Student: The target is a GIY-YIG nuclease family protein from Eubacteriales.

Its sequence is: MAYIYKIVNKINNKVYIGQTTDTVEKRFQEHIAESLRNRSKNRPLYKAFLKYGIENFYIEAIETLPADTATLQQREIFWIAFYKSFCGDSDS

The starting minibinder is: SEERREELKKLIRAFLKEVENNPSNMVELVKAFAKMIIKKIKKENGGEFTEADREEFIKIFPEVMQ

In silico complex, binder last:
């Protein structure tokens, strides 16, 4: 099984959509570790981690799906469009 | 506002069926649905689509998808 998740900035309510075949918590820890690497500093999520502090973010599963690459990509696109349309900006 | 919740759920079910029937148009269907819902709620409020309205709708959507 796989997940579509959101990472939410509690300061400005901005939402970042992603997918994982791991637990969402494991994926969150991977993002945190990656955000500390120099090569990753340009990603919008990681810039936000640095600006606002990781303690102001949380991760939440939105949807559970079979681990099919095409299906996961379609649903990620769906949720990005959903949050952008109802809540303003969203990124992956 | 139980009547609004049930009406919104019916609209969400119809939207999800339309997406299922037309998957290549998914992003445009989401945009059109969002415009319709926002316009509907503004009309019902006689004013604005507020942060409280957005939060309510976001809570309802997953209930329908379960």

Tutor: Every structure and every effect on binding here is a computational prediction, not a measurement.

Student: The first mutant changes the binder's K to L at position 31, R to E at 54 and F to K at 61. K31 grazes target S85, R54 hydrogen-bonds to target F86's backbone and contacts C87, and F61 rests on target F78 and F82. Keep it or drop it?

Tutor: Drop it; predicted binding suffers badly, with no reliable pose. Reversing a charge and replacing an aromatic contact with lysine are both plausible causes.

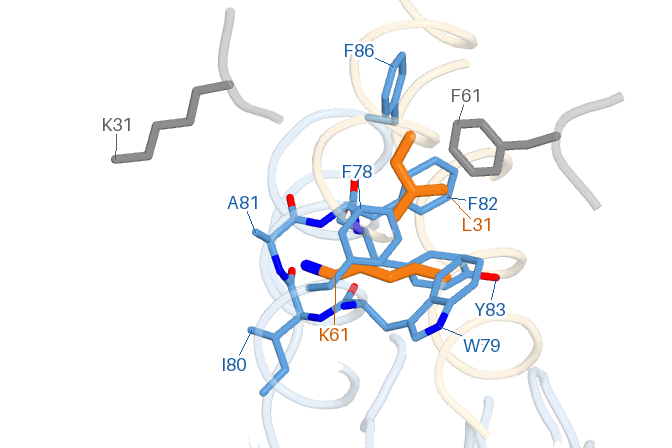
F to K at 61 and K to L at 31 are overlaid on the earlier pose near target F78 and F82, with old side chains gray, new ones orange and target residues blue. Only one of the repeated predictions is pictured each time, with dashes for its possible hydrogen bonds; the discussion ignores those that don't recur across predictions.

Student: Next come V to I at position 30, E to K at 48 and E to D at 51. V30, in helix 2, touches target F78 and A81; neither glutamate has a steady contact. Is this an improvement?

Tutor: Yes, a predicted improvement, and all three edits enter the running best. I30 keeps the same partners, while K48 and D51 gain none. Isoleucine's extra carbon may fill the space better, though its effect isn't isolated.

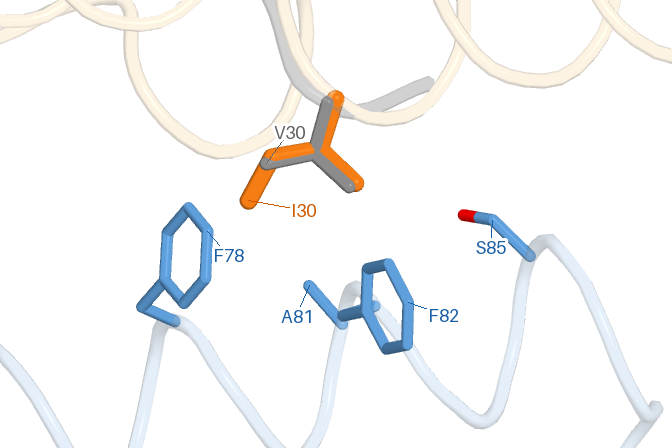
V to I at 30 is shown beside target F78, A81, F82 and S85.

Student: Is A to S at position 34, with R to E at 54 and I to T at 58, an upgrade? A34 meets target S85 and F86, R54 bonds to target F86's backbone, and I58 touches target F82 and Y83.

Tutor: No, a large predicted downgrade. The binder can't be placed with confidence, perhaps because two nonpolar contacts turn polar and glutamate cannot donate arginine's hydrogen bond.

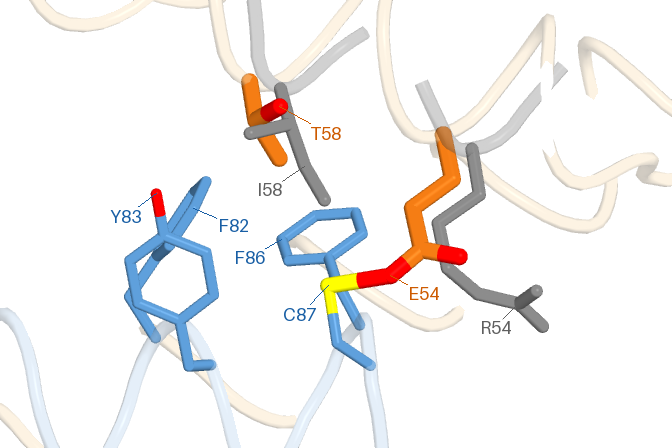
I to T at 58 and R to E at 54 appear with target F82, Y83, F86 and C87.

Student: L16, in helix 1, leans on target F78. How would L to P at position 16 change engagement?

Tutor: It sharply weakens predicted engagement, leaving no dependable pose. Proline lacks the backbone NH that a helix needs, so it probably distorts helix 1.

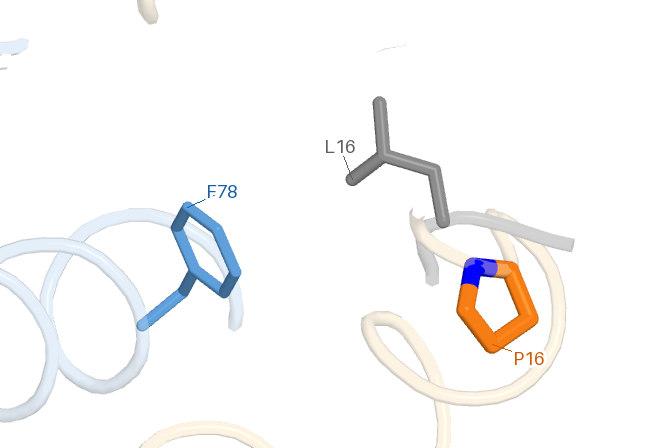
L to P at 16 is shown near target F78.

Student: Would you keep K to E at position 31, F to W at 57 and F to N at 61? K31 brushes target S85, F57 contacts target F82 and F86, and F61 spans target F78, W79 and F82.

Tutor: Drop them; modelled binding suffers greatly, and no convincing complex emerges. Small, polar asparagine seems a poor match for that aromatic cluster, although the other edits may contribute.

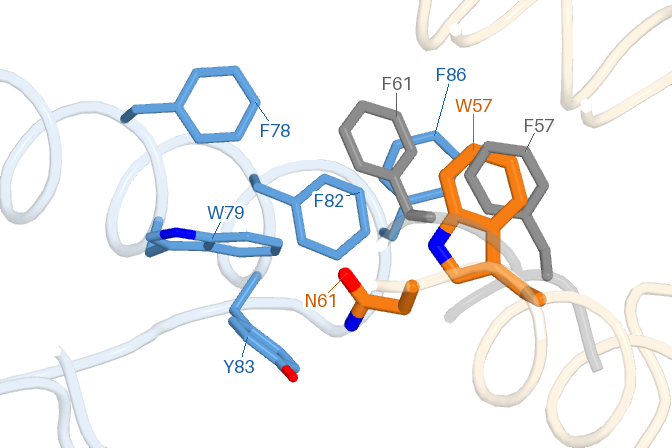
F to W at 57 and F to N at 61 are overlaid on the earlier pose by target F78, W79, F82 and F86.

Student: Consider I to R at position 38, F to W at 57 and M to Y at 65. I38 skims target S85, F57 meets target F82 and F86, and M65 lies against target R75, F78 and W79. Does binding improve?

Tutor: No, it's a predicted regression. R38 hydrogen-bonds to target S85's backbone, and Y65 bonds to target R75 while touching E63 and W79. However, binder positions 57 and 58 lose target F82, 65 loses F78, and 27 loses A81. The new bonds apparently don't repay the lost packing.

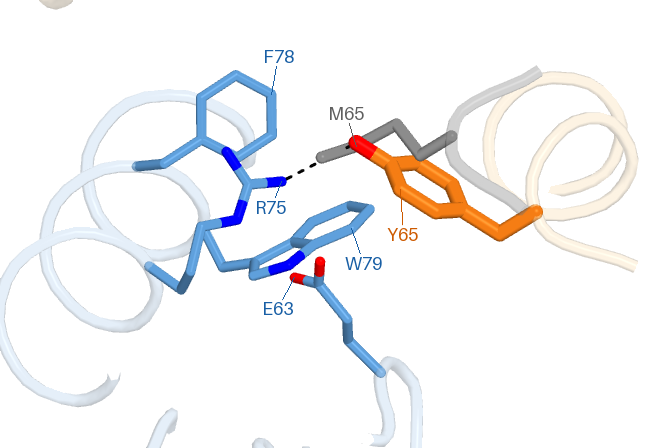
M to Y at 65 appears among target E63, R75, F78 and W79.

Student: In helix 3, R54 bonds to target F86, I58 touches target F82 and Y83, and F61 covers target F78, W79 and F82. Is R to N at position 54, with I to E at 58 and F to D at 61, an upgrade?

Tutor: No, a steep computed downgrade, without a trustworthy pose. Burying two carboxylates against aromatic rings would likely be costly, since they must shed their water.

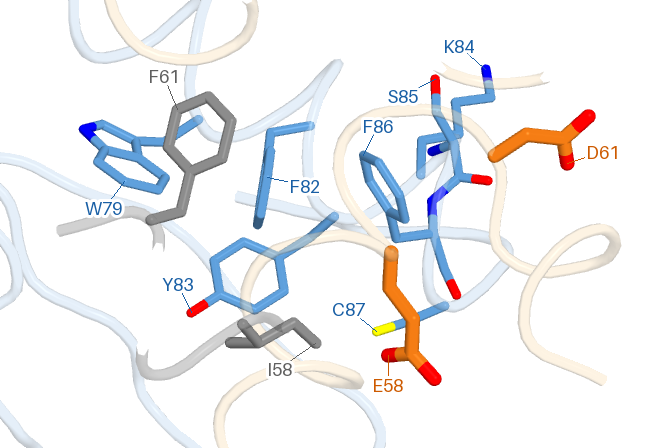
F to D at 61 and I to E at 58 are overlaid on the earlier pose near target W79, F82, Y83 and C87.

Student: Binder E6 has no steady target contact. How would E to K at position 6 affect engagement?

Tutor: It leaves predicted engagement about unchanged, so the running best stands. K6 finds no partner either, probably because this part of helix 1 lies away from the interface.

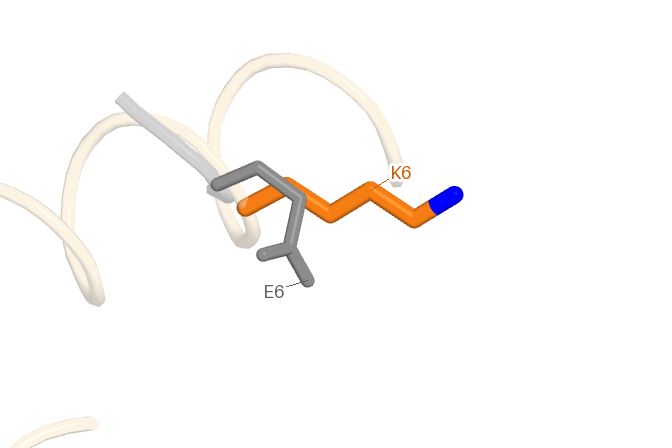
E to K at 6 is shown with no target residue close enough to draw.

Student: Now take F to Y at position 15, I to Y at 30 and F to Y at 61. All three old residues touch target F78; I30 also meets target A81, and F61 target W79 and F82. Keep or drop?

Tutor: Drop it; predicted binding suffers severely, and the pose becomes uncertain. The hydroxyls may be buried without partners, or tyrosine may crowd position 30.

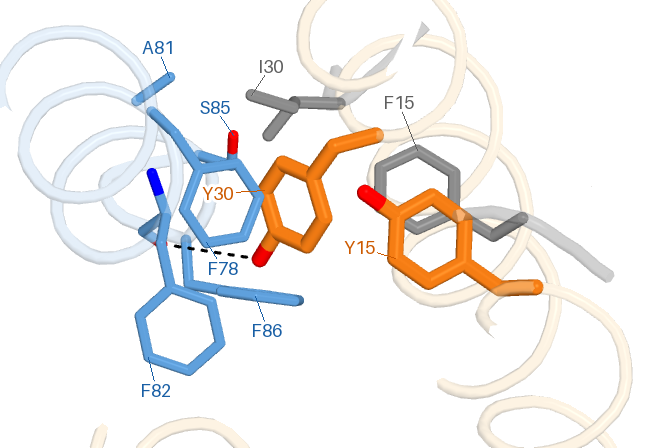
I to Y at 30 and F to Y at 15 appear with target F78, A81 and F82.

Student: Does M to Y at position 26, with A to Y at 34 and F to L at 57, represent an improvement? M26 contacts target Q74, I77 and F78, A34 target S85 and F86, and F57 target F82 and F86.

Tutor: No; predicted binding is neither better nor worse, and the edits aren't kept. Y26 and Y34 hydrogen-bond to the backbones of target Q74 and F78 respectively, Y34 also reaches target A81 and F82, and L57 retains both partners. Meanwhile binder V27 and I30 lose target A81, so gains and losses may cancel.

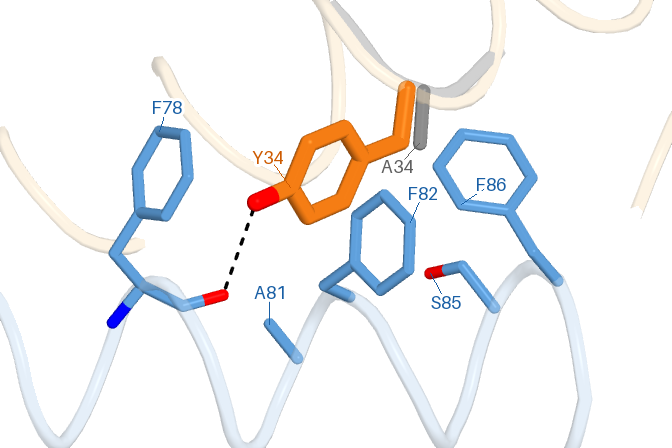
A to Y at 34 is shown near target F78, A81, F82, S85 and F86, with the old binder laid onto the new pose.

Student: I58 sits against target F82 and Y83. Is I to K at position 58 an upgrade?

Tutor: No, a major predicted downgrade. This edit alone leaves no credible pose, suggesting that these rings need a nonpolar neighbour and tolerate a charge poorly.

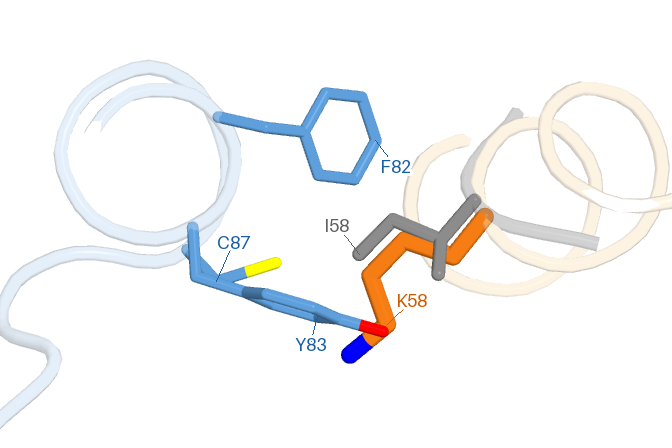
I to K at 58 appears beside target F82, Y83 and C87.

Student: The binder's P62, in helix 3, only grazes the target's I62 and W79. How would P to M at position 62 change engagement?

Tutor: It greatly strengthens predicted engagement and joins the running best. M62 settles against both residues, and binder F33 gains target F86, although F57 loses target F82 and M65 loses target F78. Methionine's long, flexible side chain probably covers hydrophobic surface that proline hardly reaches, and removing proline may also steady the helix.

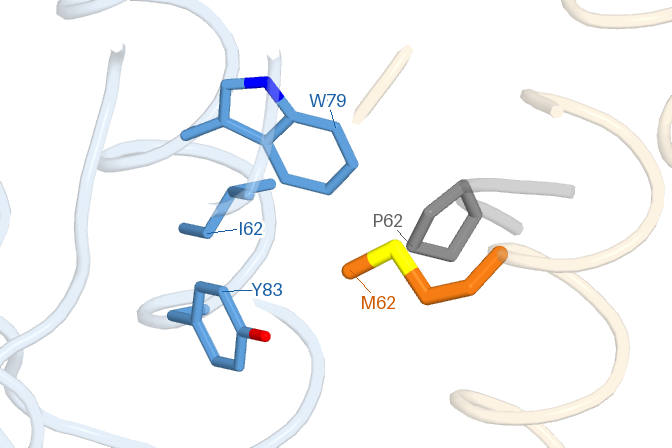
P to M at 62 is shown with target I62, W79 and Y83.

Student: In this running best, L16 just brushes target F78. Would you keep L to N at position 16?

Tutor: Either way; predicted binding hardly shifts, so leucine stays. N16 has no steady contact, which suggests that this contact is dispensable and that the earlier proline harms the helix itself.

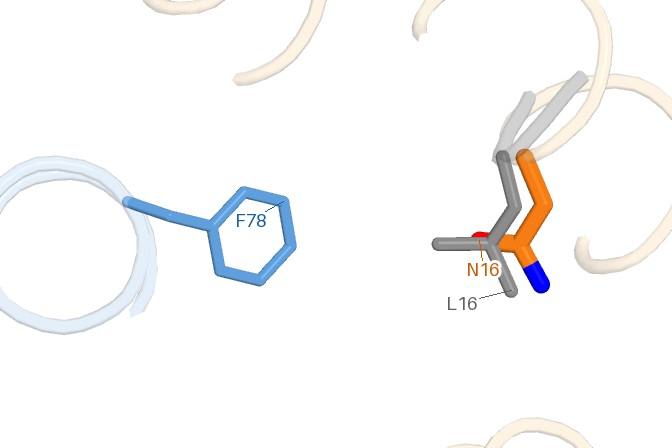
L to N at 16 appears near target F78.

Student: Next are F to H at position 15, L to E at 16 and F to V at 61. F15 rests on target F78, L16 skims it, and F61 spans target F78, W79 and F82. Is that an improvement?

Tutor: No, a large predicted regression. E16 forms a salt bridge with target R75 and M65 regains target F78, but H15 scarcely reaches that ring and V61 loses it. Thinner aromatic packing likely outweighs the gains.

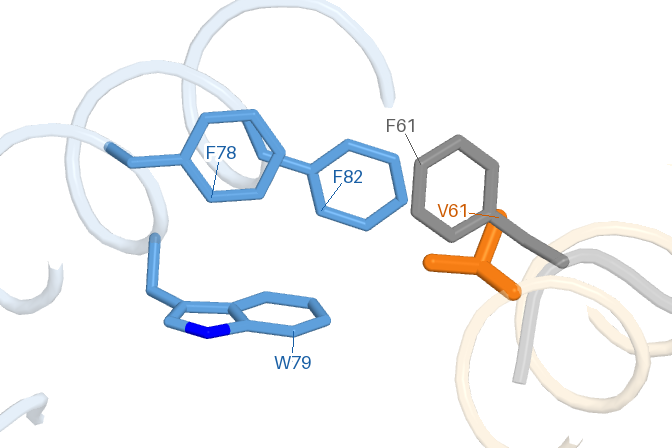
F to V at 61 is shown against target F78, W79 and F82.

Student: Is I to F at position 30, with K to S at 31 and F to W at 57, an upgrade? I30 now contacts target F78, A81 and F82, K31 grazes target S85, and F57 touches target F86.

Tutor: No, a heavy computed downgrade. F30 extends to target S85 and F86, while S31 and W57 keep the old partners. Some contacts appear elsewhere, but binder F15, V27 and F33 lose theirs with target F78, A81 and F86 respectively. The bulkier rings may displace their neighbours.

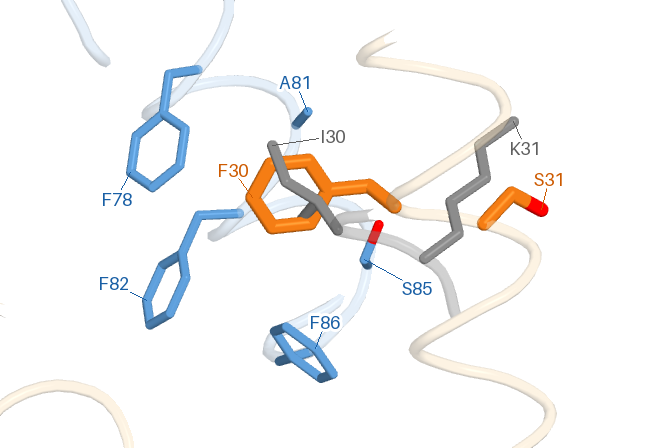
I to F at 30 and K to S at 31 appear with target F78, A81, F82, S85 and F86.

Student: How would F to H at position 15 alone change engagement, given that F15 lies against target F78?

Tutor: It weakens predicted engagement. H15 makes only glancing contact, probably because its smaller, more polar ring covers target F78 less well. The loss is milder than in the triple mutant containing it, so the edits at 16 and 61 together seem to add harm there.

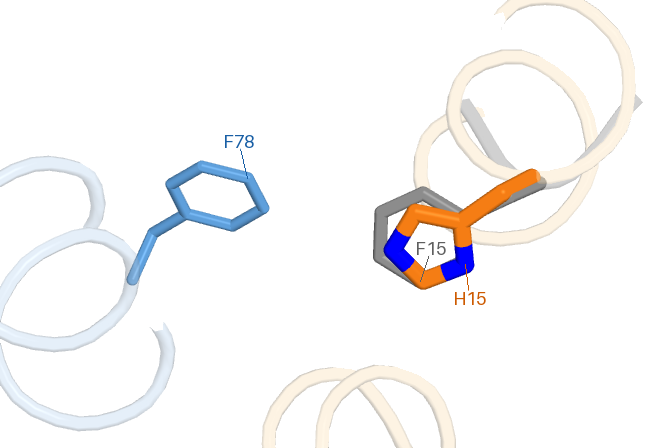
F to H at 15 is shown beside target F78.

Student: Would you keep A to V at position 34, I to P at 38 and I to K at 58? A34 meets target S85 and F86, I38 brushes target S85, and I58 contacts target F82.

Tutor: Drop them; expected binding suffers badly, with no reliable placement. Lysine at 58 is already damaging alone in an earlier mutant, and proline may additionally disrupt helix 2.

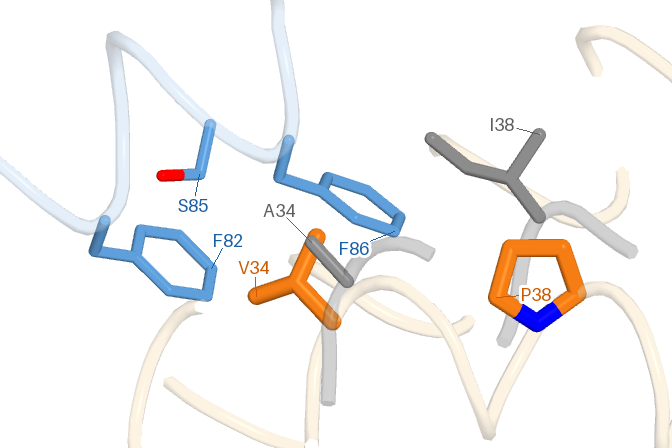
A to V at 34 and I to P at 38 appear near target F82, S85 and F86.

Student: Take L to V at position 16, I to K at 38 and R to K at 54. L16 and I38 skim target F78 and S85 respectively; R54 bonds to target F86's backbone and touches C87. Does this improve binding?

Tutor: No, it's a marked predicted regression. K38 bonds to target S85's backbone and contacts F86, but V16 has no steady partner, V27 loses target A81, and K54 loses the hydrogen bond. Arginine's reach may matter, though no mutant changes it alone.

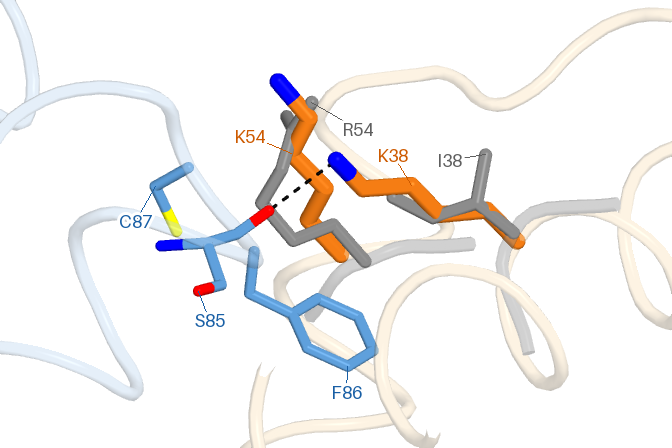
I to K at 38 and R to K at 54 are shown with target S85, F86 and C87.

Student: Is E to K at position 6 an upgrade on the present running best, where E6 still lacks a steady contact?

Tutor: No, more of a predicted sidegrade, and it isn't kept. K6 again stays clear of the target, so its charge appears unimportant.

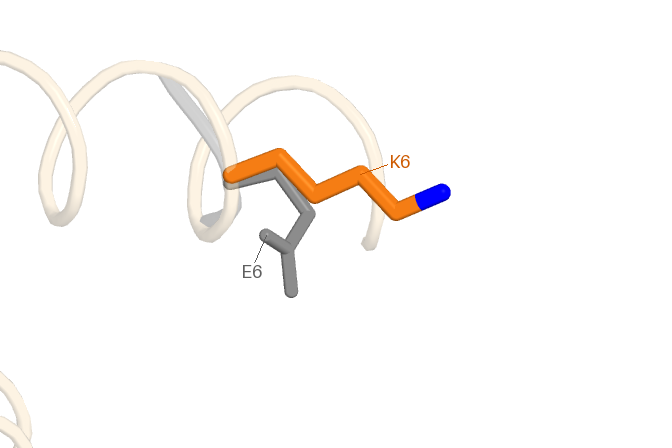
E to K at 6 appears without any target residue near enough to draw.

Student: Which design is best overall?

Tutor: The one with V to I at position 30, E to K at 48, E to D at 51 and P to M at 62. Its predicted binding is far better than the starting design's, and its interface is modelled with confidence.

Its sequence is: SEERREELKKLIRAFLKEVENNPSNMVELIKAFAKMIIKKIKKENGGKFTDADREEFIKIFMEVMQ

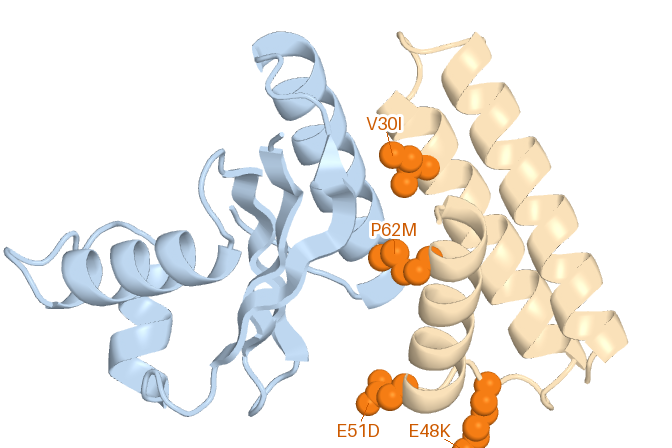
The final complex shows the target in pale blue and the binder in pale orange, with side chains that differ from the start as orange spheres.

Student: What does this target want from a binder?

Tutor: The predictions favor closely fitted hydrophobic side chains over the target's helical F78, W79, F82 and F86. Binder F15, I30 and F61 surround target F78, with phenylalanine preferred to histidine at 15 and a medium aliphatic residue apparently suiting 30. Binder M26 and V27 cover target I77 and A81, while binder F33, A34, I37 and F57 gather around target F86. In helix 3, the predictions favor nonpolar I58 against target F82, methionine at 62 reaching target I62 and W79, and probably arginine at 54 for its backbone hydrogen bond.

They disfavor charges facing the aromatic patch, proline within the helices, and bulk or new polar bonds that come at the cost of existing packing.